The target is an acylphosphatase from Bacteroidota.

Target sequence: MKAVKISVRGKVQGVFFRASAKHQAKSLSLVGWCRNEADGSVLINIEGKEQDVNDFIDWCSLGPELSKVEEVMVELIPVTQGFEDFEIRR

Starting nanobody, numbered sequentially along the chain: QVQLVETGGGSVQAGDSLTLSCAASERINSDYLLGWYRQVPGKEREPVAALLVLDGSTNYADSVEGRFTISRDNAKNTMYLRMSSLKPEDTAVYYCAARELISPTRQYTYWGQGTQVTVSS

Co-folded model of the target and the binder:
Amino acid sequence: MKAVKISVRGKVQGVFFRASAKHQAKSLSLVGWCRNEADGSVLINIEGKEQDVNDFIDWCSLGPELSKVEEVMVELIPVTQGFEDFEIRR
Amino acid sequence: QVQLVETGGGSVQAGDSLTLSCAASERINSDYLLGWYRQVPGKEREPVAALLVLDGSTNYADSVEGRFTISRDNAKNTMYLRMSSLKPEDTAVYYCAARELISPTRQYTYWGQGTQVTVSS
């Protein structure tokens, strides 16, 4: 089990990044949340099996079709097992 | 492989309602994110509404929340955008889209050809 906090920067708001992240996370059986940040970035907290977390991080560098990802910053965080699903937060 | 065809566009007055339809040529399974986008000439295509097939959850752009509703009819392999309380700023070409996950890290999006919605004041 692995948990990370991811900050994604670039043209990443207003491109369905959060909806696409939820789609990706649920297909990988990952749980957590994502939200838009005031500085224009998308913040993502996910946890699950280590390989699936790593695949999700790799996907973040691609992003949805209309996005332009410029930077992906990843921080390892403690596994909580406190999530049941992946949700989009405001 | 998936072809998407939009119908239902047209010219209406502010305050009117329209429903757009998007028919898919093949069955859309649980691995898809369905969506509506729109584009005003000279601007970038922007998201309007999305529906995750797996759990039925929806997401809307702030500018349309409370006025637009995305839905689907699995038996007819069709998705819909019900637009109410239309405003002149909703004037755009509307595209339906279906996002498929190809692998754990890759995706592909199928796009329709678009349908014009014009809202007069």
């Amino acid at each position: 089990m692995k948990a990370v906090k991811i900050s994604v920067r670039g043209k990443v708001q207003g491109v369905f990044f959060r909806a696409s992240a939820k789609h990706q996370a649920k297909s990988l059986s990952l749980v957590g949340w994502c939200r838009n940040e005031a500085d224009g970035s998308v913040l993502i907290n996910i946890e699950g099996k280590e390989q699936d977390v790593n695949d999700f991080i790799d996907w973040c560098s691609l992003g949805p079709e209309l996005s332009k990802v410029e930077e992906v910053m990843v921080e390892l965080i403690p596994v909580t097992q406190g999530f049941e699903d992946f949700e989009i937060r405001r | 492989q998936v072809q998407l065809v939009e119908t239902g566009g047209g010219s209406v007055q502010a305050g009117d309602s329209l429903t757009l339809s998007c028919a898919a040529s093949e069955r859309i399974n649980s691995d898809y994110l369905l969506g509506w986008y729109r584009q005003v000439p000279g601007k970038e295509r922007e998201p309007v509404a999305a529906l995750l097939v797996l759990d039925g959850s929806t997401n809307y752009a702030d500018s349309v929340e409370g006025r637009f509703t995305i839905s689907r009819d699995n038996a007819k392999n069709t998705m819909y955008l019900r637009m109410s309380s239309l405003k002149p700023e909703d004037t755009a070409v509307y595209y339906c889209a279906a996002r498929e996950l190809i692998s754990p890290t890759r995706q592909y999006t199928y796009w329709g050809q678009g349908t014009q919605v014009t809202v007069s004041s």

All structures here are computed, and the effect of each edit is inferred from those predictions rather than measured.

Round 1 makes D31Q+S103P+P104E, and predicted affinity falls sharply from the starting design, the current lead. The variant cannot be placed reliably on the target. Before the edits, Asp31 in CDR1 makes a backbone hydrogen bond to target His23, while in CDR3 Ser103 grazes target Gln24 and Pro104 bonds to it and rests against target Asp55. Moving the proline may reshape the loop, and Glu104 would bring a negative charge close to that aspartate.

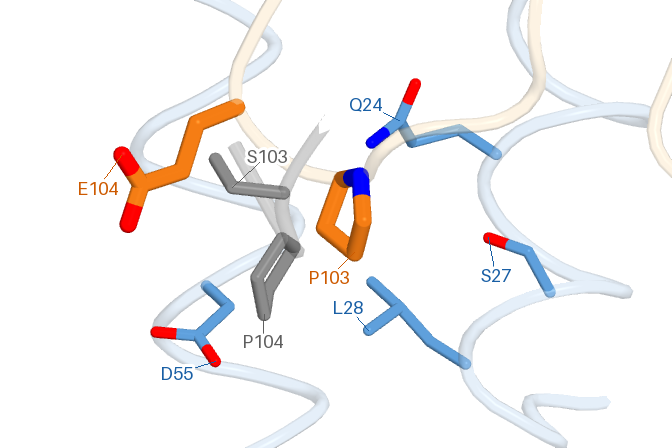
P104E and S103P overlaid on the earlier pose near target Gln24, Leu28 and Asp55, with old side chains gray, new ones orange and target residues blue. The close-ups each come from a single predicted structure, whose polar contacts are dashed; the discussion ignores those that don't recur across predictions.

With D31S+A50D, round 2 comes out behind in the prediction. Ser31 does not keep the bond to target His23. In CDR2, Asp50 lies against target Phe16, as alanine did, and adds a hydrogen bond to His23. However, the pose shifts, and framework Tyr37 loses Phe16. A carboxylate may be a poor neighbor for that nonpolar ring.

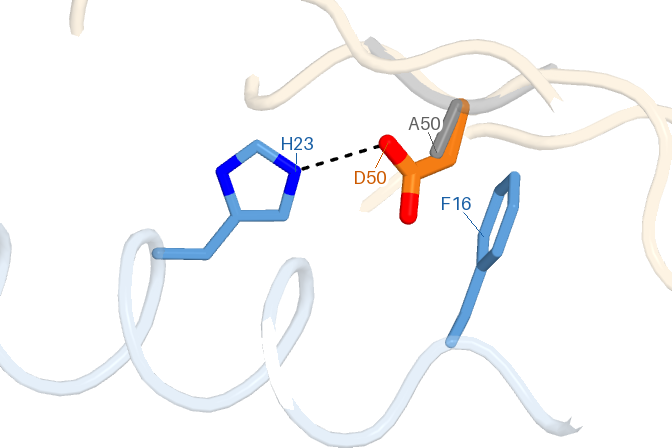
A50D with target Phe16 and His23, the old binder overlaid on the new pose.

Round 3 edits CDR2 with L52Y+S57G+N59K and comes out far behind in the prediction. Leu52 spans target Lys22, His23 and Lys26, whereas tyrosine reaches only His23. Glycine gives up Ser57's hydrogen bond to Lys22. Lys59 meets target Phe16 and Ala19 in a shifted pose, which apparently does not repay the loosened hold on the helix's lysines.

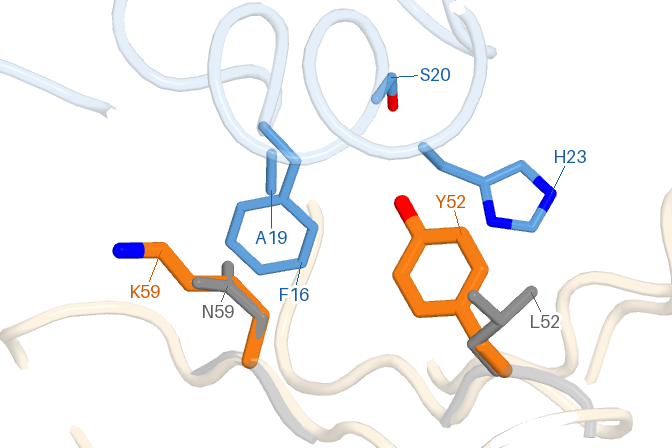
L52Y and N59K near target Phe16, Ala19 and His23, the old binder overlaid on the new pose.

In round 4, L54F+P104L, predicted affinity falls steeply, and no dependable pose emerges. The current lead sets CDR2's Leu54 against target Lys26, and Pro104 against target Asp55. Both replacements are nonpolar but larger, so crowding or the loss of proline's rigidity could be responsible.

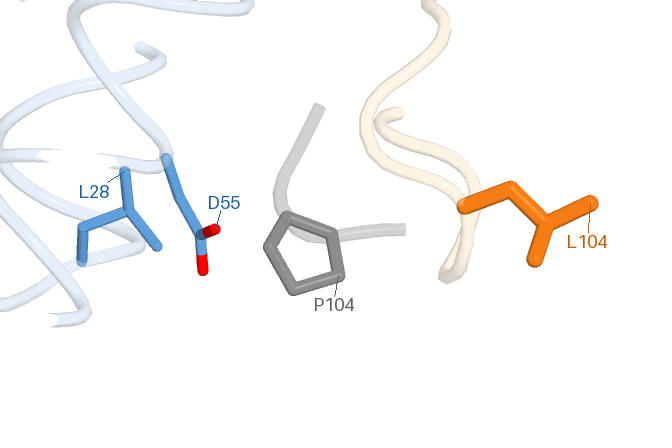
P104L overlaid on the earlier pose beside target Leu28 and Asp55.

S57G+R99L leaves round 5 far behind in the prediction. Gly57 again drops the bond to target Lys22. Arg99 in CDR3 lies against target Ser20 and hydrogen-bonds to His23 and Gln24, but the shorter, nonpolar leucine only skims Ser20 and His23. Two polar anchors on one helix go together, so their separate costs are unknown.

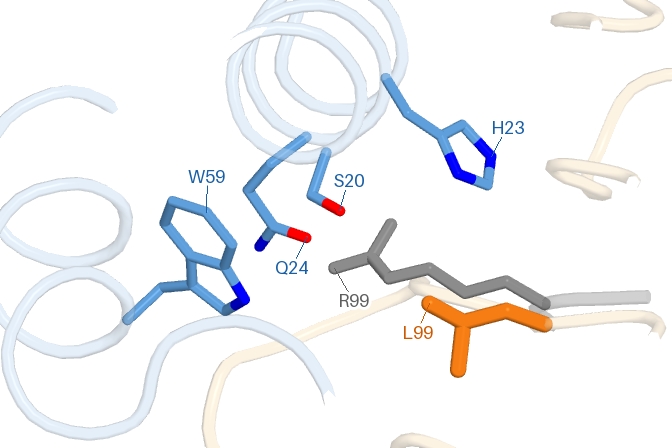
R99L with target Ser20, His23, Gln24 and Trp59.

Round 6 tries Y32W+N59G, and predicted affinity falls a long way. The variant has no trustworthy pose, although CDR1's Tyr32 only brushes target His23, and Asn59 only brushes target Phe16 and Ile88. Such light contacts do not explain the result.

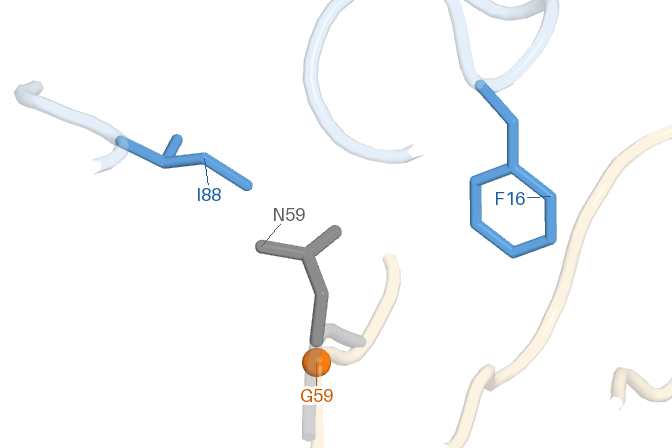
N59G overlaid on the earlier pose near target Phe16 and Ile88.

For round 7 the edits are Y32D+L33F, and predicted affinity rises. Asp32 stays as marginal to the interface as tyrosine was. Phe33 keeps leucine's contacts with target Ala19 and His23 and also reaches Phe16, so its broad ring plausibly fills the space between the target's loop and helix better. Binder Tyr37 loses Phe16, but Asn59 settles on Ala19 and Arg99 gains a hydrogen bond to target Ser20. Neither edit is tested alone, and both carry forward in the current lead.

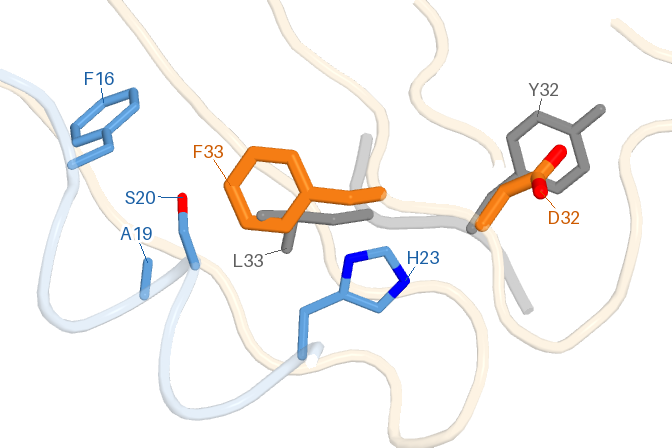
L33F and Y32D with target Phe16, Ala19, Ser20 and His23.

Round 8, F33Y+N59W+T109R, comes out far behind the current lead in the prediction. The nanobody adopts a different pose. Tyr33 keeps target Phe16 but leaves Ala19 and His23 to hydrogen-bond with Glu65, and Trp59 moves from Ala19 to target Val15, Phe16 and Leu66. In CDR3, Arg109 replaces threonine's hydrogen bond to Glu65 with a salt bridge. These attractive pairings seem not to make up for the original fit.

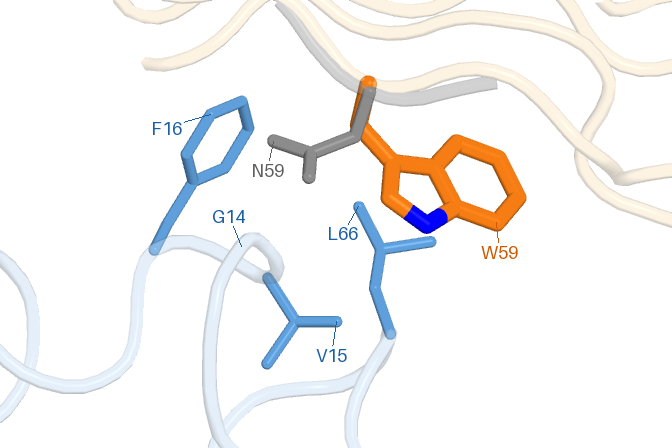
N59W with target Val15, Phe16 and Leu66, the old binder overlaid on the new pose.

The edits L101I+T109D in round 9 bring a large fall in predicted affinity, with the pose left uncertain. Leu101 in CDR3 rests on target His23 and Gln24, where isoleucine's branching might fit differently. Asp109 would turn a hydrogen-bond partner of target Glu65 into a like charge, a plausible source of repulsion.

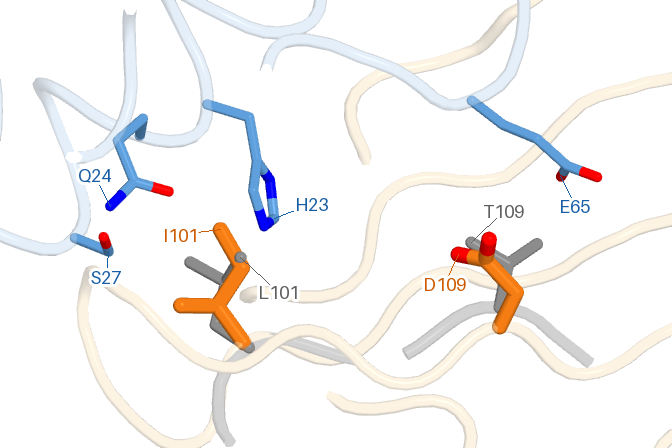
L101I and T109D with target His23, Gln24 and Glu65.

Round 10 combines A50R+N59H+T109Y and ends far behind in the prediction. No reliable complex is found. In the current lead, Ala50, Asn59 and Thr109 touch target Phe16, Ala19 and Glu65 respectively. Every replacement adds bulk, most dramatically arginine in a spot that alanine may already fill, but no single edit can be blamed.

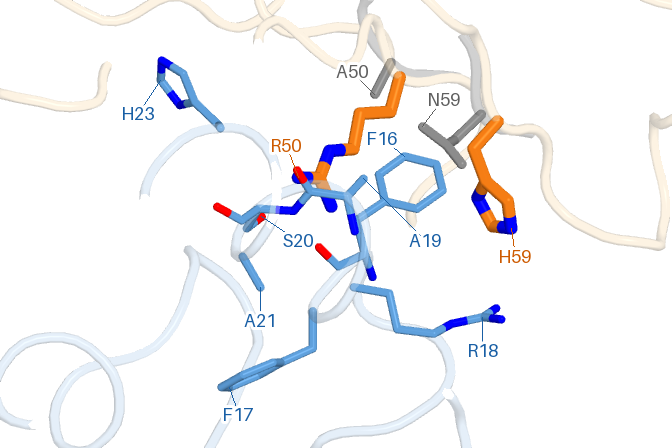
A50R and N59H overlaid on the earlier pose near target Phe16, Ala19 and His23.

Predicted affinity falls heavily with D31N+R99G in round 11, and the binding position is unresolved. Asparagine could in principle keep Asp31's backbone bond to target His23. Glycine cannot replace Arg99, which in the current lead hydrogen-bonds to target Ser20 and His23 and forms a salt bridge with Glu65. That makes R99G the likelier cause.

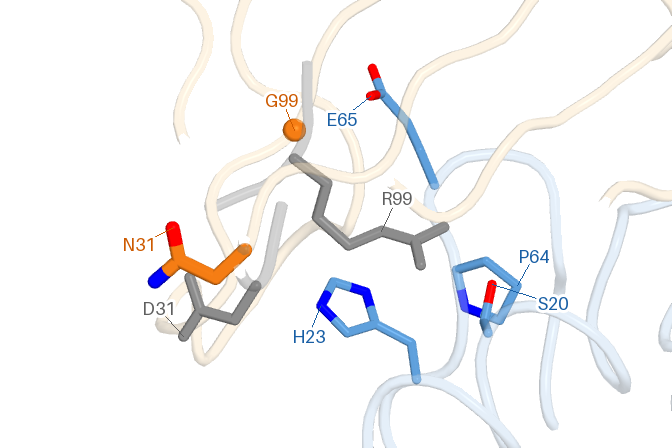
R99G and D31N with target Ser20, His23 and Glu65.

Round 12 introduces L52Q+D55Y+T109K and lands far behind in the prediction, without a credible pose. The edits make Leu52's contact with target Lys22, His23 and Lys26 more polar, and remove the charge that binder Asp55 pairs with Lys22. Lys109 could complement target Glu65, but any such benefit is not apparent.

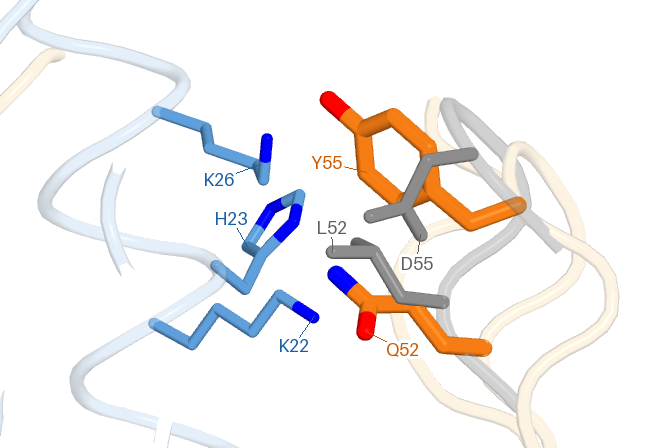
L52Q and D55Y with target Lys22, His23 and Lys26.

With D32S+N59H+T109V, round 13 comes out ahead in the prediction. Ser32 still only grazes target His23, and His59 takes over asparagine's contact with Ala19. Val109, similar in shape to threonine, stays against target Glu65 without the hydrogen bond. Elsewhere, Tyr37 regains target Phe16 and Pro104 reaches target Leu28, while Leu52 loses Lys26 and Gln107 loses its bond to target Trp59. Improved nonpolar packing may explain the gain, though the contacts do not single out an edit. All three join the current lead, which also suggests that His59 alone was not the problem in round 10.

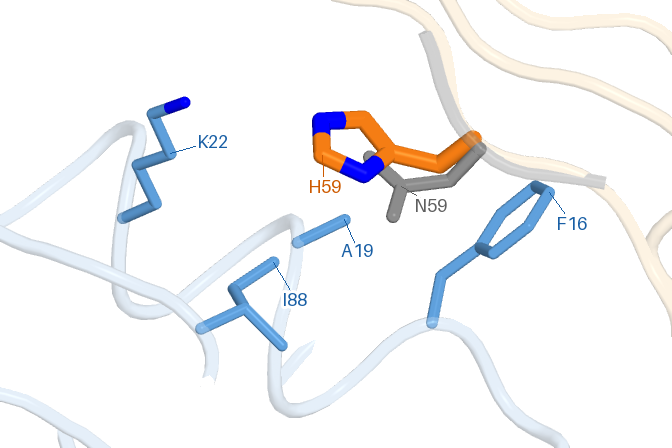
N59H with target Phe16, Ala19, Lys22 and Ile88.

Round 14 pairs R99G+L101I, and predicted affinity falls far below that of the current lead. Ile101 touches target His23 just as leucine does. Gly99 hardly reaches His23 and forfeits the bonds to target Ser20, His23 and Glu65, while Pro104 slips off Leu28. The contacts again point toward the missing arginine.

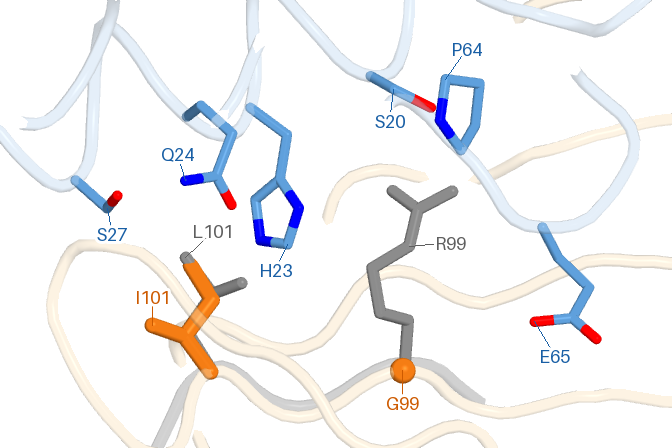
L101I and R99G with target Ser20, His23, Gln24 and Glu65.

F33E+A50W+T105S puts round 15 far behind in the prediction, and its pose cannot be trusted. Glu33 would place a charge where phenylalanine covers target Phe16, Ala19 and His23, and Trp50 would need much more room beside Phe16. Ser105 trims a methyl group from a CDR3 residue that touches target Asp55, probably the mildest of the three edits.

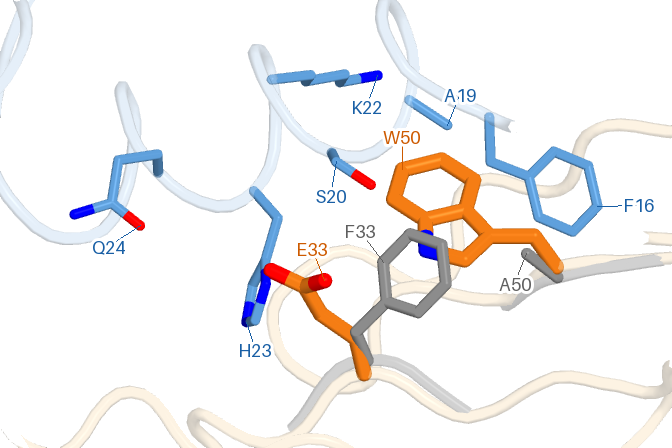
F33E and A50W overlaid on the earlier pose near target Phe16, Ala19 and His23.

In round 16, F33L+H59N+R99G, predicted affinity falls markedly. Leu33 touches target Ser20 and His23 but misses Phe16 and Ala19, and Asn59 only skims the surface where histidine rested on Ala19. Gly99 once more lacks arginine's polar bonds. The nonpolar and polar contacts at the center of the interface thin out together, which probably accounts for the size of the loss.

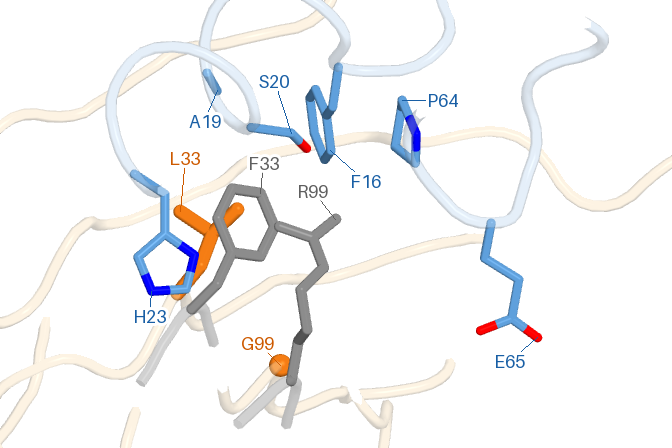
F33L and R99G with target Phe16, Ala19, His23 and Glu65.

The best design overall is the current lead from round 13. It carries Y32S+L33F+N59H+T109V relative to the start, comes out far ahead of it in the prediction, and has a confidently modelled interface.

Final sequence: QVQLVETGGGSVQAGDSLTLSCAASERINSDSFLGWYRQVPGKEREPVAALLVLDGSTHYADSVEGRFTISRDNAKNTMYLRMSSLKPEDTAVYYCAARELISPTRQYVYWGQGTQVTVSS

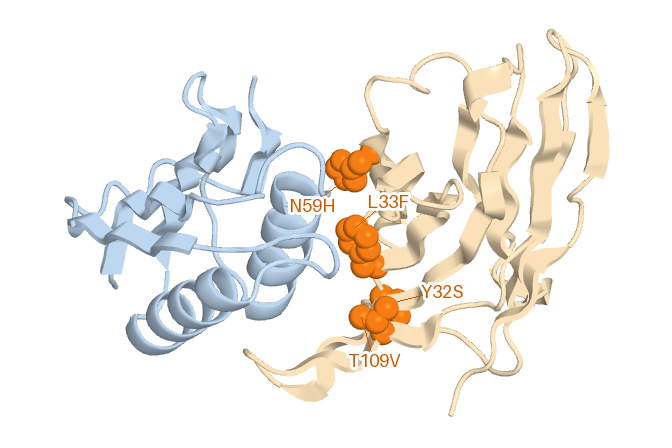
The whole final complex, with the target pale blue, the binder pale orange and side chains that differ from the start as orange spheres.

Against this target, the predictions favor nonpolar cover for Phe16 and the neighboring helix face at Ala19 and His23. The binder supplies it with an aromatic Phe33, a small Ala50 and a medium-sized His59, supported by framework Tyr37 and Pro47. Around that core, they favor a long, positive Arg99 linking target Ser20, His23 and Glu65. Target Lys22 and Lys26 are met by the binder's acidic Asp55, the hydroxyl of Ser57 and the aliphatic Leu52 and Leu54, while binder Glu44 pairs with target Lys11. Pro104 suits the patch at target Gln24, Leu28 and Asp55, and compact, neutral residues serve at binder positions 32 and 109.

The predictions disfavor variants that replace Arg99 or Pro104, remove the Ser57 hydroxyl, put charge or bulk at binder positions 50 or 109, or make position 33 polar. Because every round combines edits, these preferences are inferences about individual positions. A new hydrogen bond or salt bridge is no guarantee of higher predicted affinity, and both gains come from variants that keep the existing pose.